The starting design is an 81-residue helical minibinder that rests its first and fourth helices against the loops of a leucine-rich repeat protein from Vibrio.

Target sequence: MTTHTLEVNDVKFDKETGTILSYEADYRDIEIPSHFDNVEVRTIGRNAFCHNCITNIILPNTLQRLEYGALSMNFITHIVVPESVEFIGEYALYMEDAEI

Starting binder: GVLEKFLRMIAHMFGALLNRDVPVEEVSFLSGYSYDEALEIIKELVEEAAENDPNVSPHRARKMVETTKILVPRMKARAAQ

Here is the predicted structure of the unmutated complex.
């Protein structure tokens, strides 16, 4: 299985704030790039990737915030949170029974 | 218990889908159904939301239901142990 690097059409992306608003594709093993269309990805928005059957996700070193529920209710067992992240909201990393 | 966790999971799913807070009380009626029946009702409600609300992505709606159908049996299996 090959990790899919997201393209701008795989998400709803707010270019003004660098925020992924929602995940719109079906890939389960994914990498979020540092930029969409030359705009840095700085925030994963509220519930943006929740309930999406994700098994693995690689976060970019440009990322600053994981908002409430950002990656919740997936099947992620291991995640590397980049040093750039300065805020992790409630339930951002919560899976079916516990936060990872 | 298991029913409370189920209802909170469903409320959270609808909250994400509709981009607003959904209190558990709005989905508490599902407690009157088996989990399989409740999941089918949820699928129908999500499909109606996607059909009637232009801000609701049909693709995201289907994916959320698919994920929830996998999560519920896992949640139940853990509670039985």
């Amino acid at each position: 299985m090959t990790t899919h690097t997201l393209e701008v059409n795989d998400v709803k992306f707010d270019k003004e704030t660098g925020t992924i608003l929602s995940y719109e594709a079906d890939y389960r093993d994914i990498e979020i790039p540092s930029h969409f269309d030359n705009v840095e990805v700085r925030t994963i928005g509220r519930n943006a990737f929740c309930h999406n059957c994700i098994t693995n996700i690689i976060l970019p070193n440009t990322l600053q915030r994981l908002e409430y529920g950002a990656l919740s209710m997936n099947f992620i067992t291991h995640i590397v949170v980049p040093e750039s992240v300065e805020f992790i909201g409630e339930y951002a990393l919560y899976m079916e029974d516990a936060e990872i | 218990g298991v029913l409370e966790k189920f209802l909170r999971m469903i409320a959270h799913m609808f909250g994400a889908l509709l981009n607003r807070d959904v209190p558990v009380e709005e989905v508490s009626f599902l407690s009157g159904y088996s989990y399989d029946e409740a999941l089918e009702i949820i699928k129908e409600l999500v499909e109606e939301a996607a059909e009637n609300d232009p801000n609701v992505s049909p693709h995201r709606a289907r994916k959320m239901v698919e994920t929830t159908k996998i999560l519920v049996p896992r949640m139940k299996a853990r509670a039985a142990q």

On helix 1, Met9, His12, Met13 and Ala16 cover target Asn47, Cys50, His51 and Met73. Helix 4 packs around target His51 and Phe75, flanked by salt bridges to target Asp26, Glu96 and Asp97.

All structures and binding outcomes here are a computer model's predictions, not measurements. Each design is compared with its parent, the best design so far.

## Design 1: Ala16

What does Ala16Gln do on helix 1?

Result: A predicted loss. The parent's alanine sits against target Asn47, and the mutant cannot be placed with confidence. Glutamine may be too long for this spot.

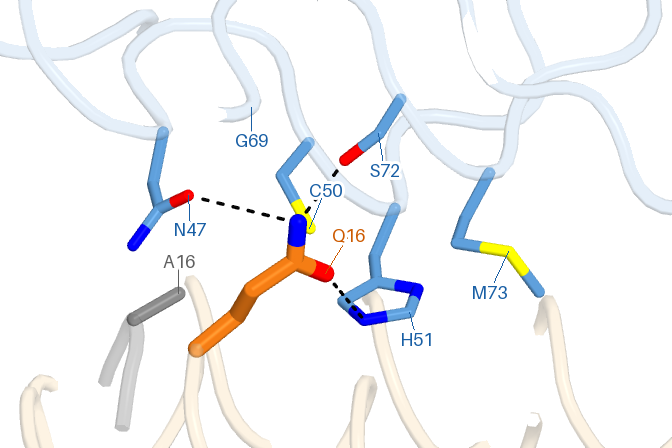
Ala16Gln, with the old side chain in gray, the new one in orange, and target residues including Asn47 and Cys50 in blue. Dashes in these pictures mark polar contacts in a single prediction; the description keeps to bonds found in a majority of the models.

## Design 2: Asp21

How does the loop mutation Asp21Tyr fare?

Result: It scores below the parent. Aspartate forms a salt bridge with target Arg46, which neutral tyrosine cannot replace. That is a plausible cost, though the new geometry is uncertain.

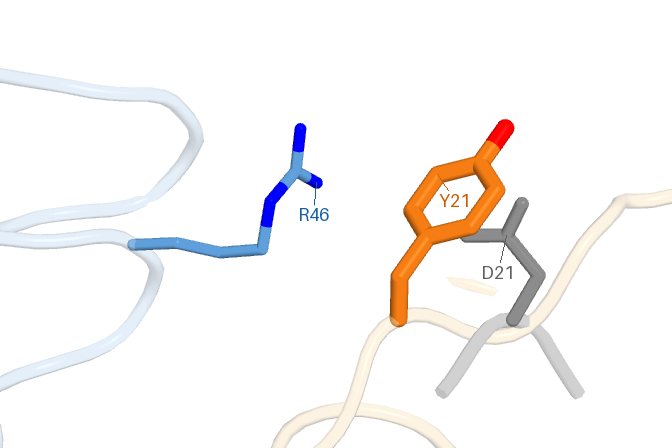
Asp21Tyr beside target Arg46.

## Design 3: His12, Met13, Leu71

What happens with His12Gln, Met13Tyr and Leu71Lys together?

Result: The design is less likely to bind, by the model. In the parent, His12 hydrogen-bonds to target Asn47, Met13 meets target His51, and Leu71 lies against target Met73, Phe75 and Glu96. Lysine may suit that partly greasy patch poorly, but no dependable structure emerges and no single mutation can be blamed.

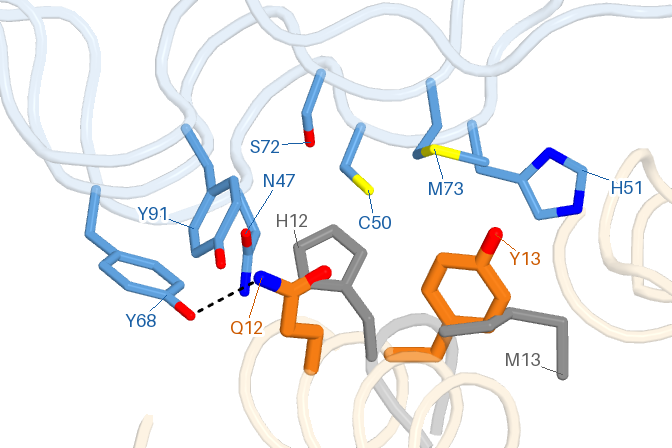
His12Gln and Met13Tyr near target Asn47, Cys50 and His51.

## Design 4: Met13, Asp21, Met64

What about Met13Arg, Asp21Arg and Met64Phe?

Result: The trio is predicted to destabilize the complex. Both methionines touch target His51 in the parent, and Asp21Arg turns the partner of target Arg46 into a like charge. Altered packing or repulsion could be responsible, but the new contacts are unresolved.

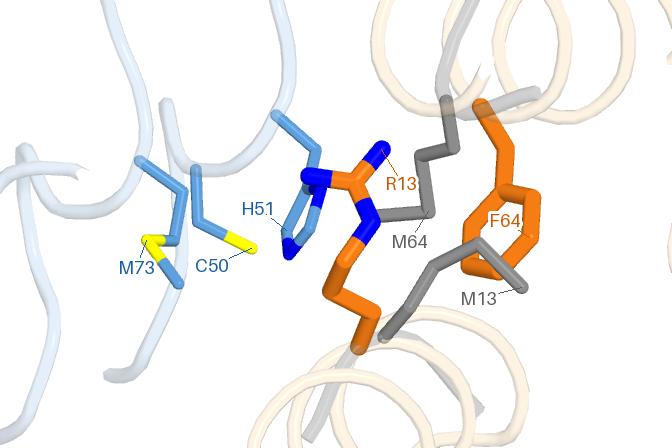
Met13Arg and Met64Phe laid onto the parent's pose, near target Cys50, His51 and Met73.

## Design 5: Ser57

What does Ser57Glu do in the loop before helix 4?

Result: A predicted gain, making this the new parent. Serine only grazes target Glu24, whereas glutamate reaches target Lys12 for a salt bridge, which may outweigh repulsion from Glu24.

Other contacts shift too. Binder Met9 picks up target Tyr94 and Glu96, and binder His12 gains target Tyr68. Meanwhile, binder His59 loses contacts with target Ala25 and Asp26, as does binder Leu71 with target Phe75.

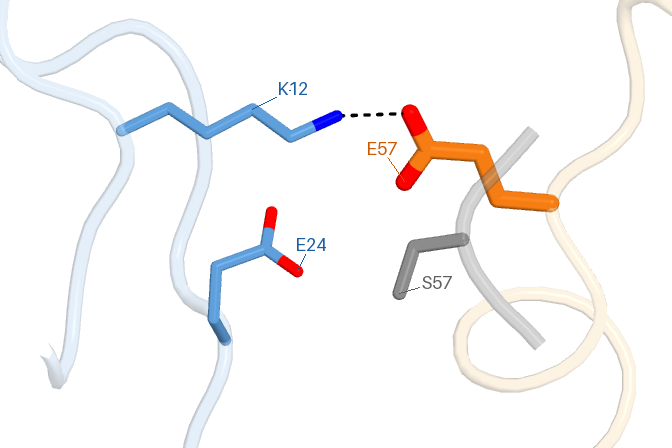
Ser57Glu with target Lys12 and Glu24.

## Design 6: Arg8

How does the charge reversal Arg8Glu affect helix 1?

Result: A large predicted loss. Arginine only brushes target Tyr94, and the mutant has no reliable placement, so the contacts do not explain the drop.

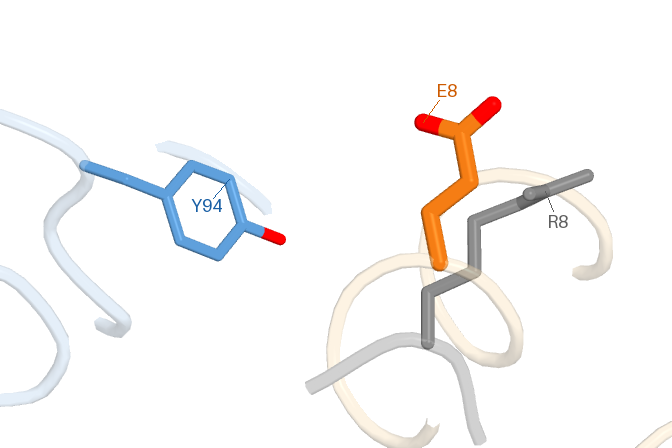
Arg8Glu near target Tyr94.

## Design 7: Glu66

What if Glu66Asp shortens an acid on helix 4?

Result: It scores far below the parent. Glutamate pairs with target Arg28 and rests on target Cys53. Aspartate keeps the charge but may lack the reach, an inference with no trustworthy mutant structure to check it.

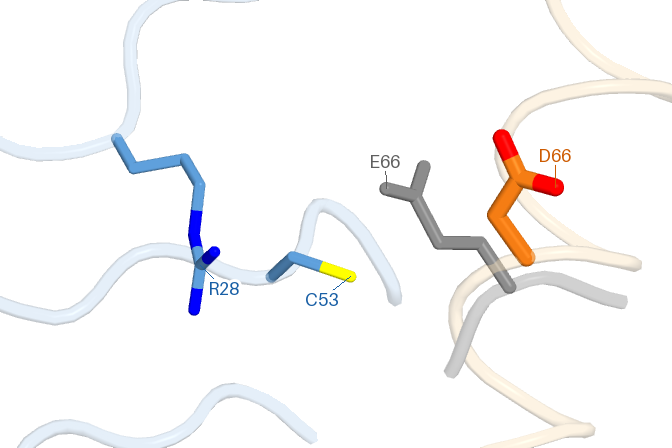
Glu66Asp with target Arg28 and Cys53.

## Design 8: His12

What comes of a bigger ring, His12Trp?

Result: By the model, binding becomes much less likely. In this parent, histidine nestles among target Tyr68, Tyr91 and Tyr94 and hydrogen-bonds to target Ser72. Tryptophan may crowd that site, and the model settles on no clear arrangement.

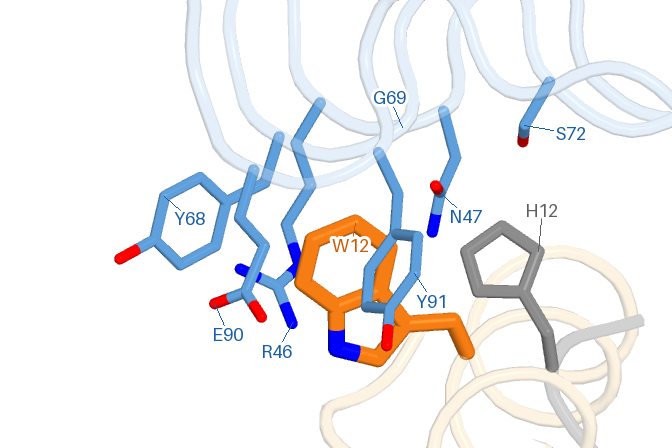
His12Trp among target residues including Tyr68, Ser72 and Tyr91.

## Design 9: His12, Met13, Arg60

How do three asparagines, His12Asn, Met13Asn and Arg60Asn, perform?

Result: They are predicted to destabilize the complex strongly. Besides changing the histidine among the target's tyrosines, they replace a methionine lying on target His51 and Met73 and an arginine bonded to the backbone of target Asn47. Short, polar side chains may fill the helix 1 sites poorly, although their positions are uncertain.

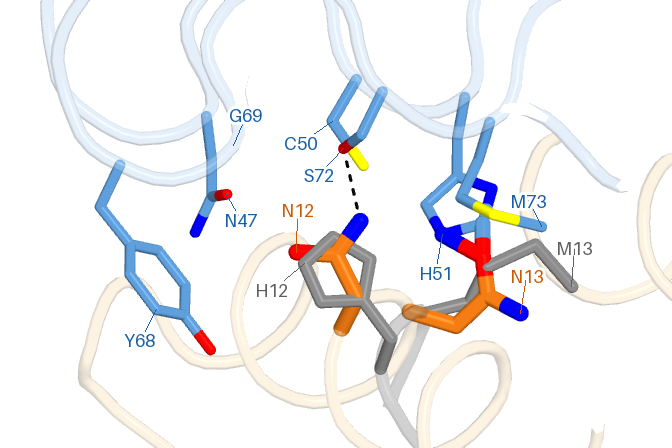
His12Asn and Met13Asn near target His51, Tyr68, Ser72 and Met73.

## Design 10: Asn19, Asp21, Arg74

What follows from Asn19Gln, Asp21Val and Arg74Lys?

Result: A steep predicted loss. The parent's Asn19 hardly meets target Arg46, but its Asp21 forms a salt bridge there, which valine cannot do. Binder Arg74 lies on target Phe75 and pairs with target Glu96, a double role lysine may not reproduce. The model offers no firm structure to distinguish these possibilities.

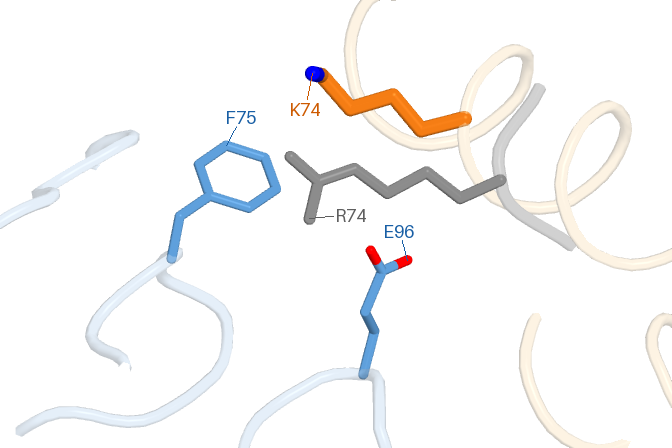
Arg74Lys beside target Phe75 and Glu96.

## Design 11: Glu66, Thr67, Met75

How does helix 4 take Glu66Ile, Thr67Gln and Met75Tyr?

Result: The design scores far below its parent. Isoleucine cannot keep the salt bridge to target Arg28, and glutamine may disturb threonine's hydrogen bond to the backbone of target His51. Binder Met75 only skims target Glu96. Where the new side chains sit is unclear.

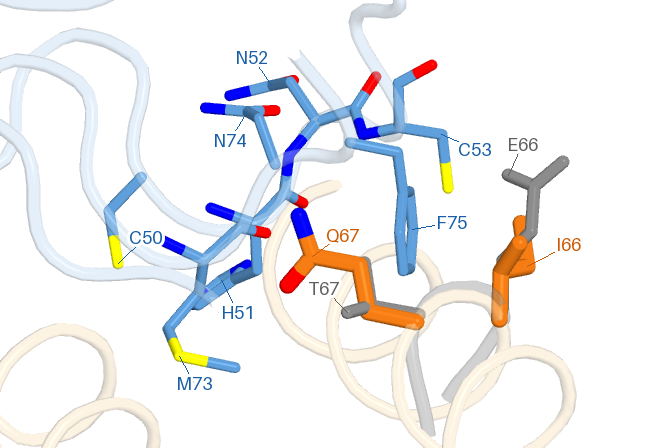
Thr67Gln and Glu66Ile laid onto the parent's pose, near target His51, Cys53 and Phe75.

## Design 12: Arg60

What does trimming a helix 4 side chain with Arg60Ser do?

Result: It is predicted to stabilize the complex and is carried forward. Arginine's hydrogen bond to the backbone of target Asn47 disappears, as does one from binder His59 to target Glu24, while serine makes only glancing contact with target His51. A small residue may fit more easily, but the contacts alone do not account for the gain.

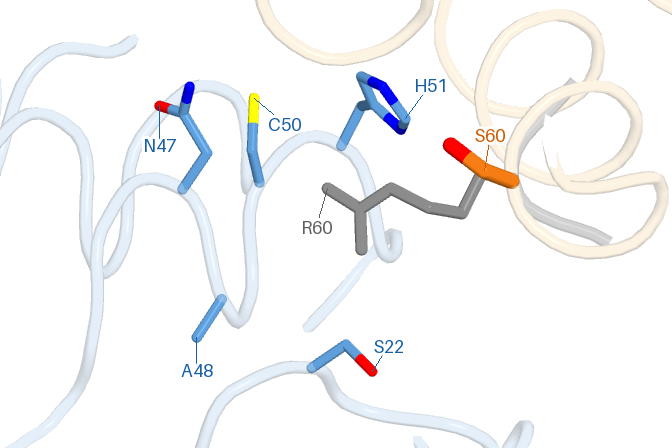
Arg60Ser near target Asn47 and His51.

## Design 13: Met9, Met13, Ile70

What about Met9Tyr, Met13Asp and Ile70Phe?

Result: This design is far less likely to bind, by the model. In the parent, Met9 spans target Met73, Tyr94 and Glu96, Met13 covers target His51 and Met73, and Ile70 meets target Phe75. No convincing complex emerges. Burying an aspartate could be costly, as could fitting two rigid rings.

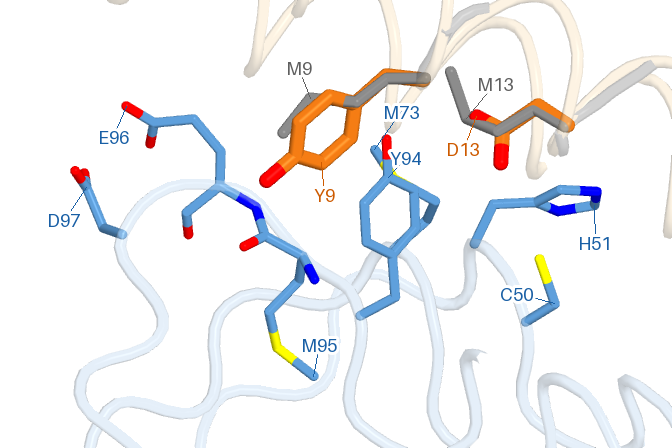
Met9Tyr and Met13Asp laid onto the parent's pose, near target His51, Met73 and Tyr94.

## Design 14: Glu48

What is the effect of Glu48Arg on helix 3?

Result: A predicted loss. Neither side chain keeps a consistent contact with the target, so the interface offers no direct explanation.

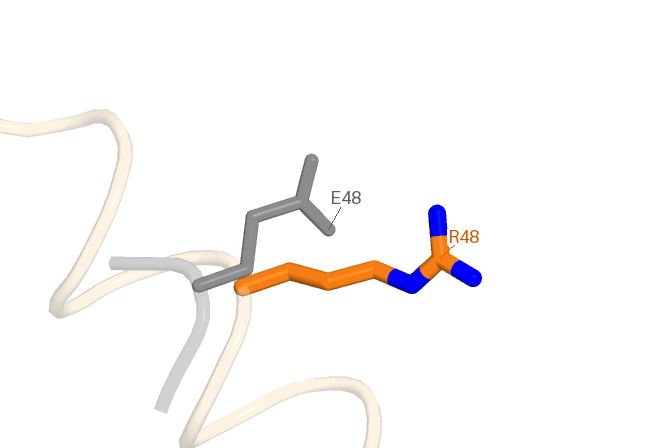
Glu48Arg, with no target residue close enough to draw.

## Design 15: Gly32, Glu57, Met64

How do Gly32Arg, Glu57Ser and Met64Leu fare together?

Result: A large predicted gain, and all three pass into the new parent. Position 32, on helix 2, has no lasting target contact before or after. Restoring Ser57 gives up the salt bridge to target Lys12, while Leu64 sits against target His51 as methionine does.

Binder His59 gains hydrogen bonds to target Asn52 and the backbone of target Tyr23, plus packing against target Ala25. Leucine may help seat helix 4, but the three effects cannot be separated.

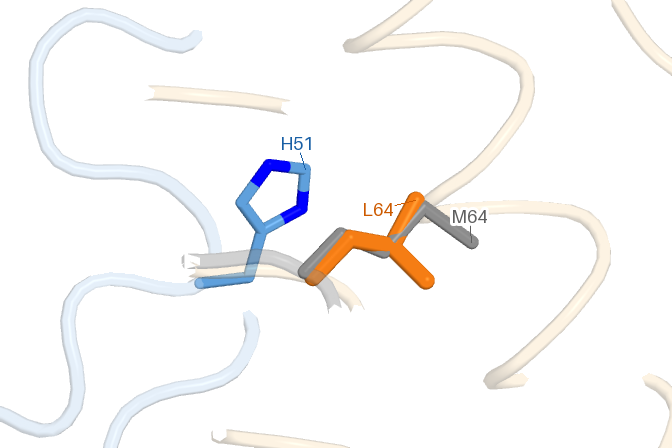
Met64Leu beside target His51.

## Design 16: Ala16, Lys63, Thr67

What happens with Ala16Met, Lys63Gln and Thr67Trp?

Result: The combination scores far below the parent. Binder Met16 keeps target Cys50 but trades target Asn47 for Ser72. Binder Gln63 hydrogen-bonds to target Asn52 but lacks lysine's salt bridge to target Asp26. At position 67, the hydrogen bond moves from the backbone of target His51 to that of target Met73.

Although new contacts form elsewhere, binder His12 loses its packing against target Tyr68 and Ser72. The added bulk may displace contacts that matter more than those it creates.

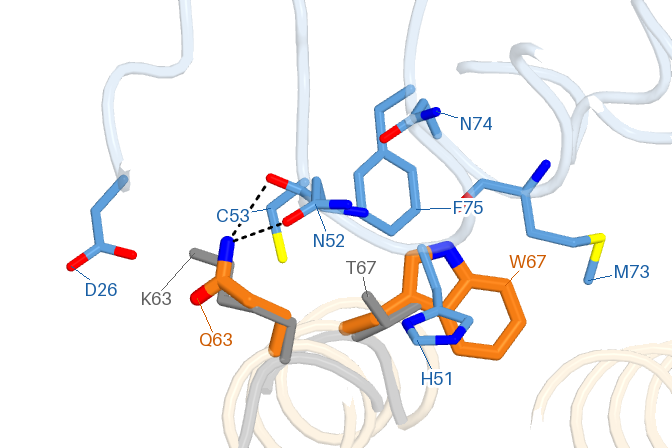
Thr67Trp and Lys63Gln near target Asp26, His51, Asn52, Met73 and Phe75.

## Design 17: Arg62

What does removing a helix 4 charge with Arg62Met do?

Result: It is predicted to destabilize the complex. Arginine forms a salt bridge with target Asp26, which methionine scarcely reaches. Binder His59 shifts from target Ala25 and Asn52 toward Asp26, and binder Arg74 gains a salt bridge to target Asp97, apparently without making up the difference.

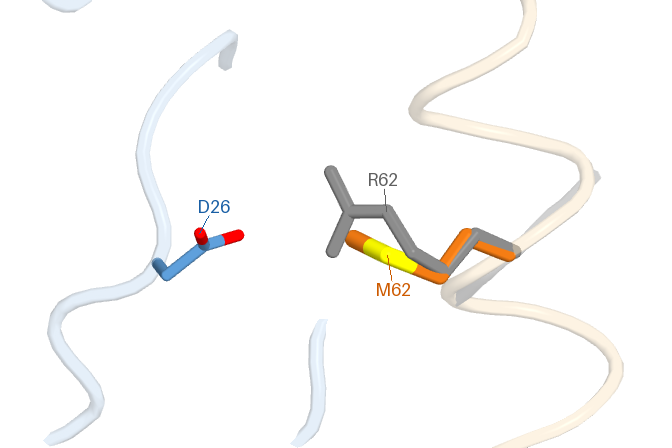
Arg62Met beside target Asp26.

## What this target wants

The best design overall is Design 15: GVLEKFLRMIAHMFGALLNRDVPVEEVSFLSRYSYDEALEIIKELVEEAAENDPNVSPHSARKLVETTKILVPRMKARAAQ

It scores far above the start, with a confidently modelled interface. It carries Gly32Arg, Arg60Ser and Met64Leu, with position 57 back to serine.

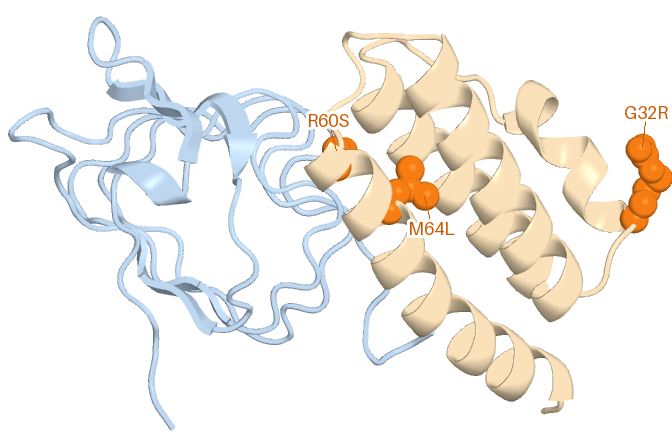
The final complex, with the target in pale blue, the binder in pale orange, and side chains that differ from the start as orange spheres.

On helix 1, the predictions favor histidine at 12, among the target's tyrosines, flexible hydrophobic methionines at 9 and 13 over target Met73, and a small alanine at 16.

On helix 4, they favor compact Ser60, Leu64 and Thr67 around target His51, with binder His59 supplying hydrogen bonds nearby and nonpolar Ile70 and Leu71 covering target Phe75. Positive charges flank this patch: binder Arg62 and Lys63 face target Asp26, and binder Arg74 and Arg78 face target Glu96. Several of these preferences rest only on modelled contacts or grouped mutations.

The single mutations argue against tryptophan at 12, glutamine at 16, tyrosine in place of Asp21, methionine in place of Arg62, and shortening Glu66. The predictions also favor keeping the charges of binder Arg8 and Glu48, even though these make little or no contact with the target.